# Shaping an antibody against an acyl-CoA thioesterase

How does a protein grip a surface that mixes small hydrophobic residues, aromatic rings and charged groups? Covering the oily parts is favorable, but each polar group buried along with them gives up water and needs a new partner. That is the problem posed by this site on an acyl-CoA thioesterase from Cytophagales.

Target sequence: MKTSAPAFRFAHYLTVQPTDIDELRHVNNVRYLQWVQDTAAAHWHAAAPPEAQARYVWVVREHHIRYLHPALLGEELRCTTWVSSMEGVTSHRHVRIERATDNKLLCEAETHWILLDPATMRPQRIPAEMGQWVQEAV

Starting antibody Fv: VH: EVQLVESGGGLVQPGGSLRLSCAASGFTYSFYYMHWVRQAPGKGLEWVASIWMGSGVASYADSVKGRFTISADTSKNTAYLQMNSLRAEDTAVYYCARNPQYGFIGGPRYFEYWGQGTLVTVSS VL: DIQMTQSPSSLSASVGDRVTITCRASQSISDLLAWYQQKPGKAPKLLIYSASTLQSGVPSRFSGSRSGTDFTLTISSLQPEDFATYYCQQYYDTKWTFGQGTKVEIK

Numbering is sequential along each chain. Every structure and binding effect here is computed, not measured. Each design is made from and compared with the working design, the best so far.

## Heavy F104A

What happens when the third heavy-chain binding loop, CDR-H3, loses a ring?

Prediction: The mutation is predicted to improve binding. Heavy Phe104 rests against target Val57, Val59 and Met121, whereas alanine only grazes Val57, Trp58 and Val59. Reduced contact does not explain the gain, though the smaller residue may let the loop settle more easily. This becomes the working design.

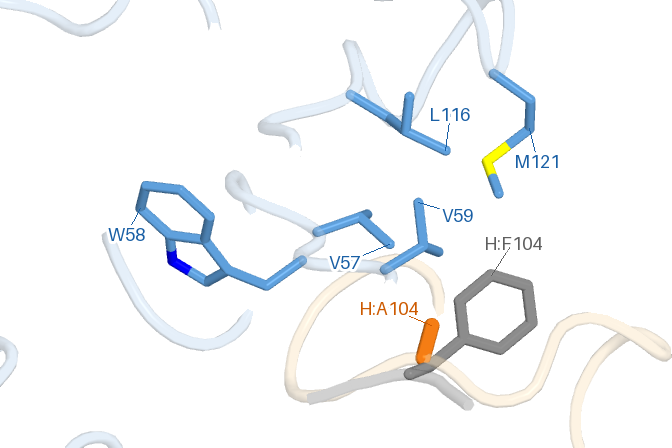
Heavy F104A, with the old side chain gray, the new one orange and target residues, including Val57, Val59 and Met121, blue. Here and below, any dashes link polar atoms that lie close in one sampled model; some don't hold up in repeat predictions, and the text doesn't count them.

## Heavy G54I

What does a branched side chain do in place of this CDR-H2 glycine?

Prediction: It is predicted to impair binding. Heavy Gly54 skims target Gln34 and Asp38, while isoleucine presses against Asp38. Hydrocarbon may be a poor neighbor for a carboxylate that prefers water. Glycine stays.

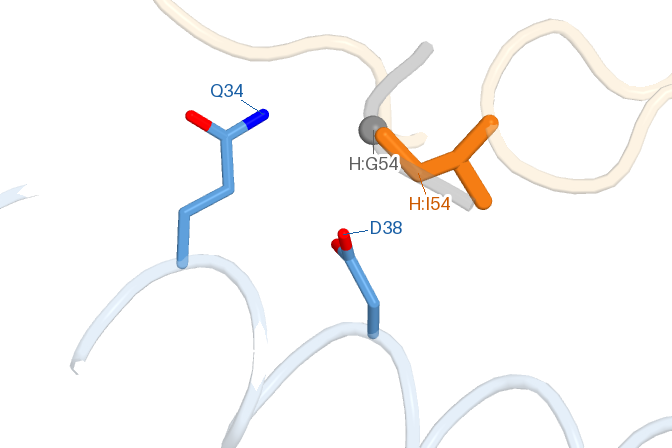
Heavy G54I beside target Gln34 and Asp38.

## Light W96L

And if leucine replaces tryptophan in CDR-L3?

Prediction: This is predicted to boost binding greatly. Neither residue touches the target steadily, so the effect is probably indirect, perhaps through repositioned loops. Heavy Ser55 and Ala104 now lie against target Ala42 and Val57 respectively, and heavy Arg109 gains a hydrogen bond to target Gln53, although some contacts with target Gln34, Pro118 and Ala119 disappear. The mutation joins heavy F104A in the working design.

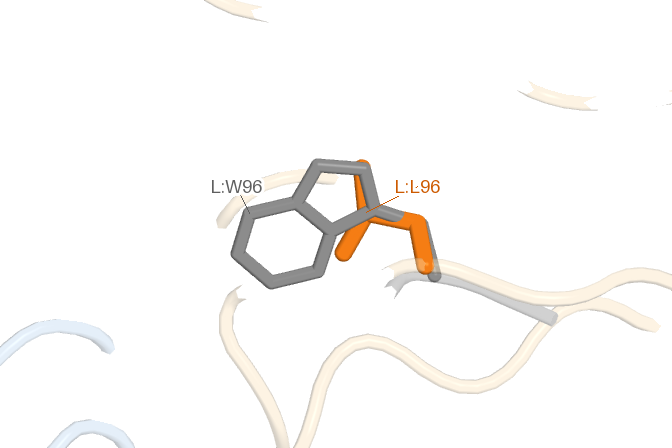
Light W96L, with the old binder laid onto the new pose and no target residue near enough to draw.

## Heavy G54A + heavy G107L + light D93Y

What if two glycines gain side chains while an aspartate turns aromatic?

Prediction: Together they are predicted to diminish binding sharply. The backbone of heavy Gly107 hydrogen-bonds to the backbones of target Gln53 and Tyr56; leucine loses those bonds, and the antibody shifts. Heavy Ala54 and light Tyr93 make only glancing contacts. The lost bonds are a plausible cause, but no mutation is isolated here, and none is kept.

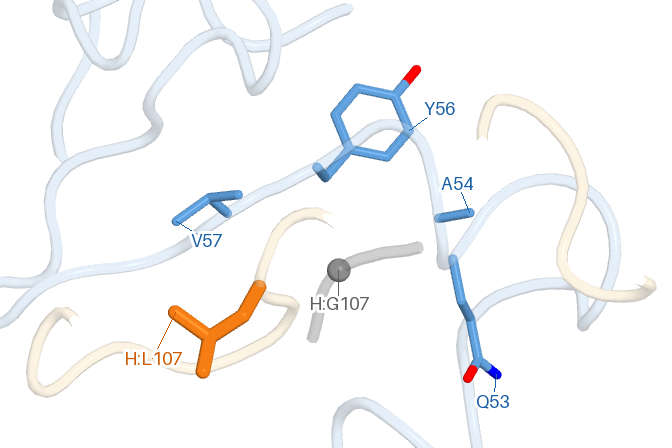
Heavy G107L near target Gln53, Tyr56 and Val57.

## Heavy G54N + A104Y + G107L

How does the heavy chain respond to three larger residues?

Prediction: The combination is predicted to impair binding severely. The antibody has no reliable placement, so its new contacts cannot be read. Added bulk may disturb heavy Ala104's fit against target Val57 or heavy Gly107's backbone bonds. The working design stands.

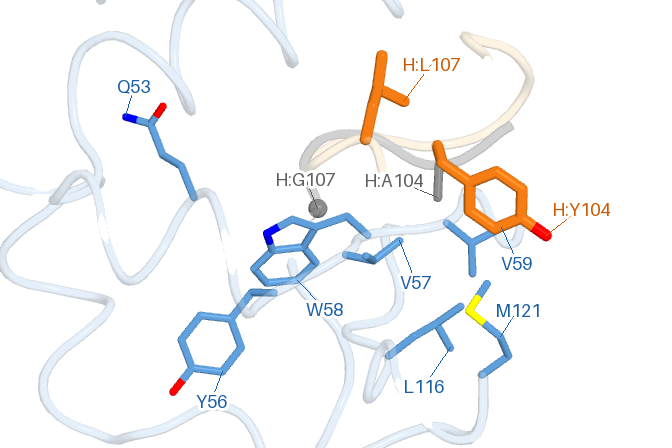
Heavy A104Y + G107L with target Gln53, Tyr56, Val57 and Met121.

## Heavy Y33E

What follows from trading this CDR-H1 tyrosine for an acid?

Prediction: The trade is predicted to diminish binding greatly. Heavy Tyr33 both leans on target His45 and hydrogen-bonds to it, while glutamate finds no lasting partner. Heavy Ser55 picks up a bond to His45, but this apparently cannot replace tyrosine's pairing of ring and hydroxyl. Tyrosine remains.

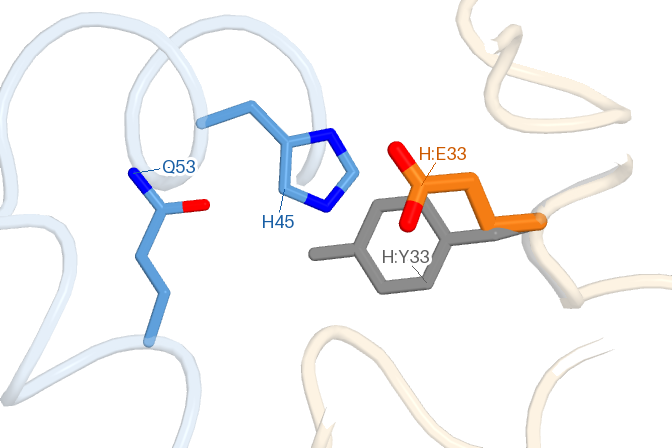
Heavy Y33E with target His45 and Gln53.

## Heavy A58T

What does threonine change at this CDR-H2 position?

Prediction: Binding is predicted to stay about the same. Neither residue has a steady target contact. Heavy Val57 and Ser75 lose touch with target Ala42 and Thr19 respectively, suggesting that those contacts matter little. The working design is unchanged.

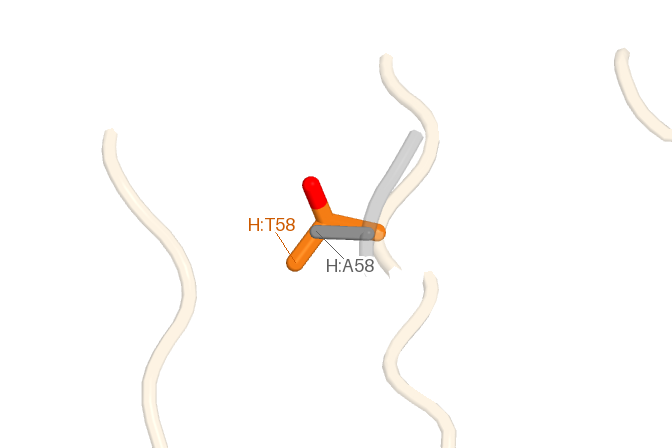
Heavy A58T, with no target residue close enough to show.

## Heavy A104P + I105T + G107F

Suppose CDR-H3 takes proline, threonine and phenylalanine at once?

Prediction: These mutations are predicted to impair binding heavily, and no dependable pose emerges. In the working design, heavy Ile105 nestles among target Ala40, Ala41, Trp44 and Trp113, its backbone bonded to that of Trp58. Threonine would bring a hydroxyl into this hydrophobic patch, while the other mutations could reshape the loop. Their effects cannot be separated, and all are dropped.

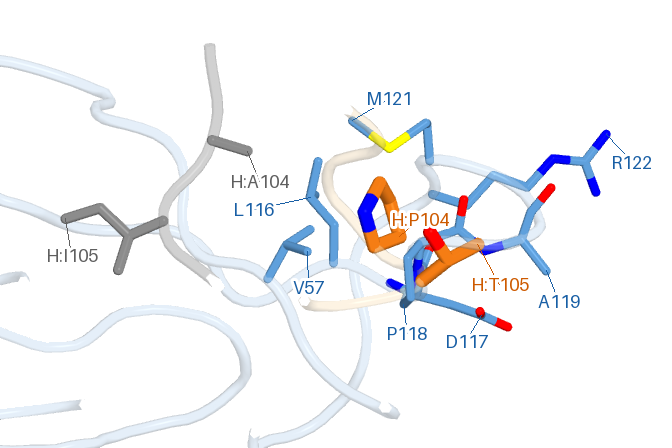
Heavy A104P + I105T laid onto the earlier pose, near target Val57, Pro118 and Met121.

## Heavy F31N

How does an amide compare with a ring in CDR-H1?

Prediction: The swap is predicted to leave binding essentially level. Heavy Phe31 lies against target Gln37, whereas asparagine hydrogen-bonds to target Gln34. One interaction may offset the other on this polar helix face. The mutation is not adopted.

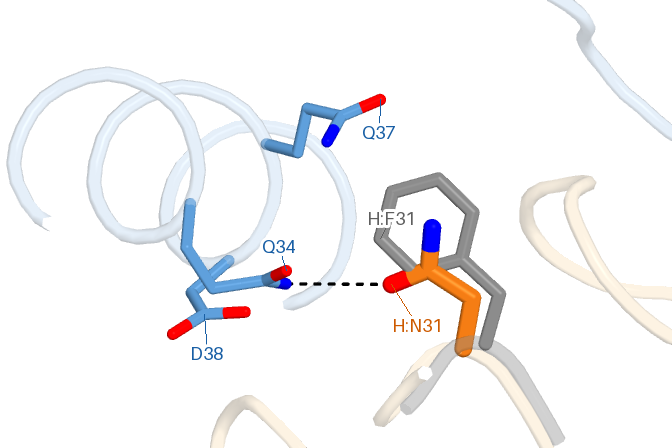
Heavy F31N beside target Gln34, Gln37 and Asp38.

## Heavy S30N

What about asparagine one position earlier?

Prediction: Little change in binding is predicted. Heavy Ser30 hydrogen-bonds to target Gln34, which asparagine merely brushes. The bond may be worth little because water can substitute for it. Serine stays.

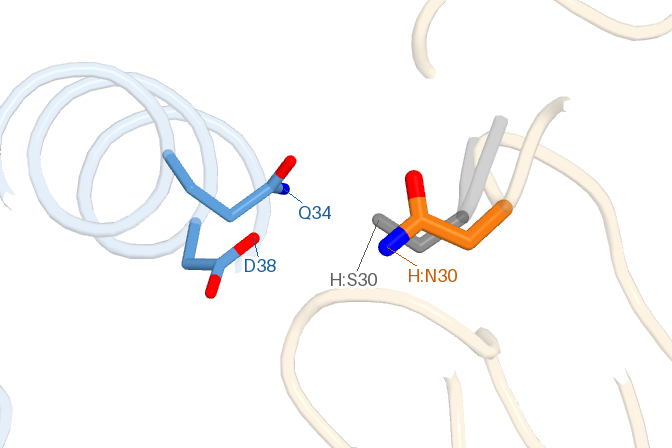
Heavy S30N near target Gln34 and Asp38.

## Heavy A104D + heavy G106D + light S30A

What comes of adding two acids and removing a hydroxyl?

Prediction: The set is predicted to diminish binding steeply, leaving the pose uncertain. Heavy Ala104 and Gly106 both sit by target Val57, and Gly106 also by Trp44, where burying charge could be costly. Alanine also lacks the hydroxyl with which light Ser30 can bond to target Arg55. Any of these may contribute, and none is retained.

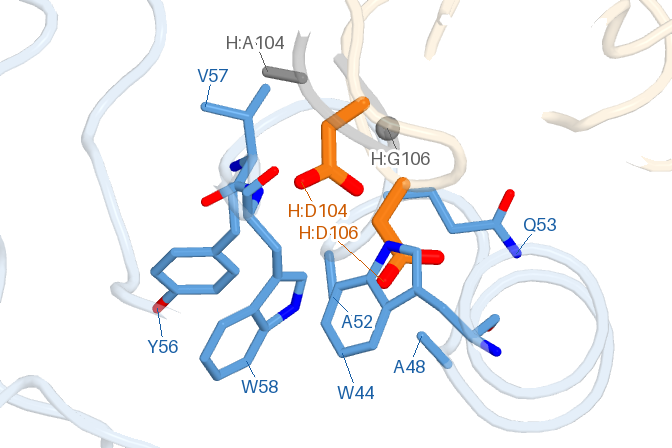
Heavy A104D + G106D laid onto the earlier pose, with target Trp44, Tyr56, Val57 and Trp58.

## Heavy S55L

What happens when this CDR-H2 serine becomes hydrophobic?

Prediction: Binding is predicted to hold roughly steady. Heavy Ser55 meets target Asp38 and Ala42; leucine keeps Asp38 but exchanges Ala42 for His12 and Leu14. The longer reach brings no evident advantage, so serine remains.

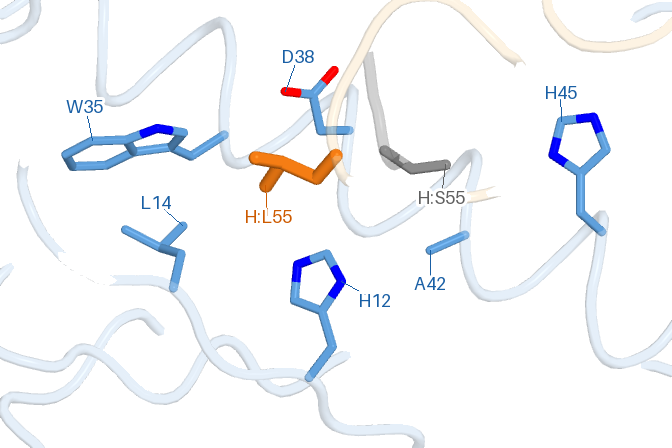
Heavy S55L among target His12, Leu14, Asp38 and Ala42.

## Heavy G107N

How does asparagine fare here, with nothing else altered?

Prediction: This mutation is predicted to impair binding strongly. Heavy Gly107's backbone bonds to target Gln53 and Tyr56 give way to a faint contact with Val57, and heavy Arg109 loses its bond to Gln53. Since the designs with leucine or phenylalanine here also suffer, the loop probably needs glycine's small size or unusual backbone angles. Glycine is kept.

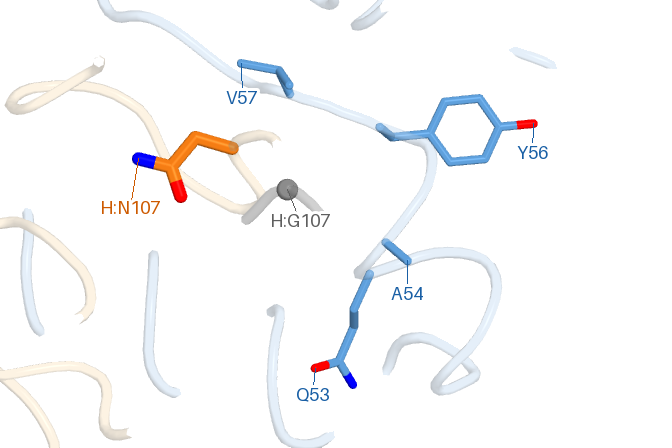
Heavy G107N beside target Gln53, Tyr56 and Val57.

## Heavy F31M + A58T + Y102S

What if two aromatic residues are replaced alongside the earlier threonine mutation?

Prediction: The trio is predicted to improve binding. Heavy Met31 rests on target Gln37 as phenylalanine does, and heavy positions 58 and 102 have no stable target contact before or after. Heavy Gln101 gains a hydrogen bond to the backbone of target Pro118, perhaps through a loop adjustment. A58T alone is about neutral, and no single mutation can be credited. All three enter the working design.

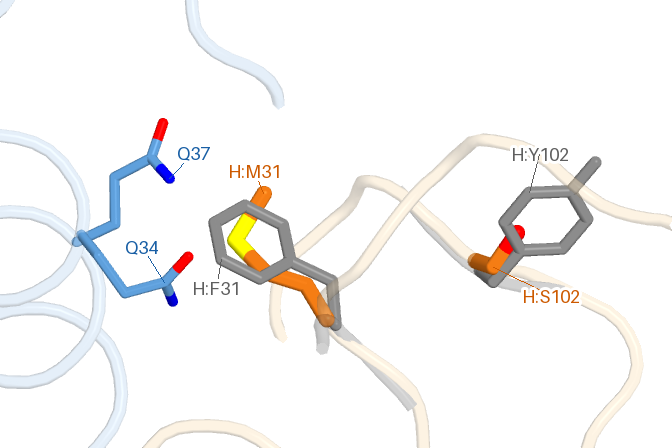
Heavy F31M + Y102S with target Gln34 and Gln37.

## Heavy I105V

What difference does one carbon make in CDR-H3?

Prediction: Binding is predicted to remain much the same. Valine loses isoleucine's contact with target Ala40 but preserves those with Ala41, Trp44 and Trp113, plus the backbone bond to Trp58. The patch seems to accept either branched hydrocarbon. Isoleucine stays.

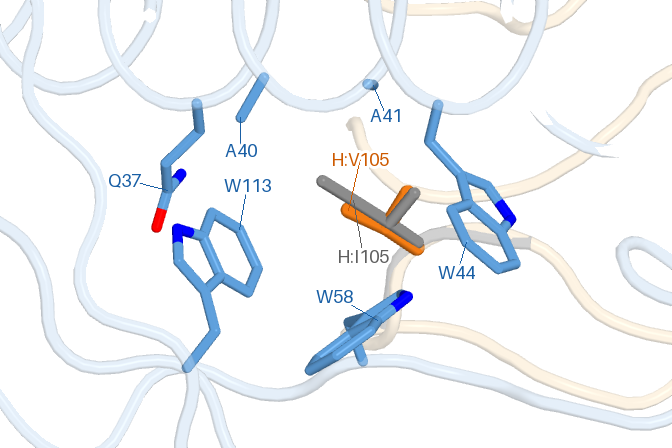
Heavy I105V among target Ala40, Ala41, Trp44, Trp58 and Trp113.

## What this target wants

The best design carries heavy F31M + A58T + Y102S + F104A and light W96L. It is predicted to bind far better than the starting antibody, with a confidently modelled interface.

Final sequence: VH: EVQLVESGGGLVQPGGSLRLSCAASGFTYSMYYMHWVRQAPGKGLEWVASIWMGSGVTSYADSVKGRFTISADTSKNTAYLQMNSLRAEDTAVYYCARNPQSGAIGGPRYFEYWGQGTLVTVSS VL: DIQMTQSPSSLSASVGDRVTITCRASQSISDLLAWYQQKPGKAPKLLIYSASTLQSGVPSRFSGSRSGTDFTLTISSLQPEDFATYYCQQYYDTKLTFGQGTKVEIK

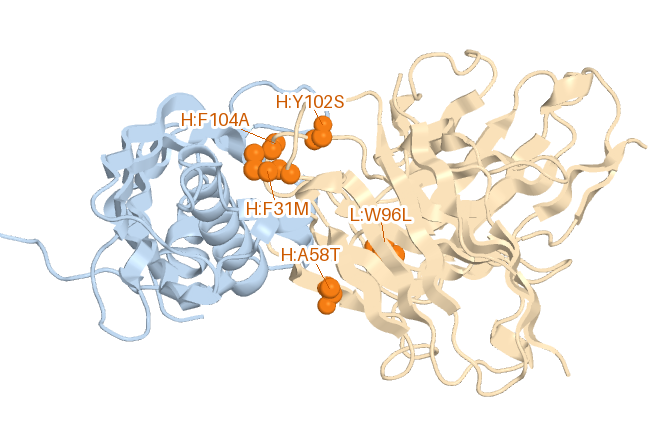
The final complex, with the target pale blue, the binder pale orange and mutated side chains as orange spheres.

The predictions favor a compact CDR-H3: alanine over phenylalanine at heavy 104, isoleucine or valine at heavy 105 against target Trp44 and Trp113, and glycine at heavy 107 for backbone pairing. They also favor heavy Tyr33 against target His45 and, without direct contact, leucine over tryptophan at light 96. In the final model, heavy Trp52 adds packing on target His45, while light Ser30 and Asp31 offer target Arg55 a hydrogen bond and a salt bridge.

Heavy positions 30, 31, 55 and 58 appear tolerant of the mutations tried. The predictions discourage isoleucine at heavy 54, glutamate at heavy 33 and replacing heavy Gly107. Less certainly, because the evidence comes from combined mutations, they also discourage polar or charged residues at heavy 104 to 106.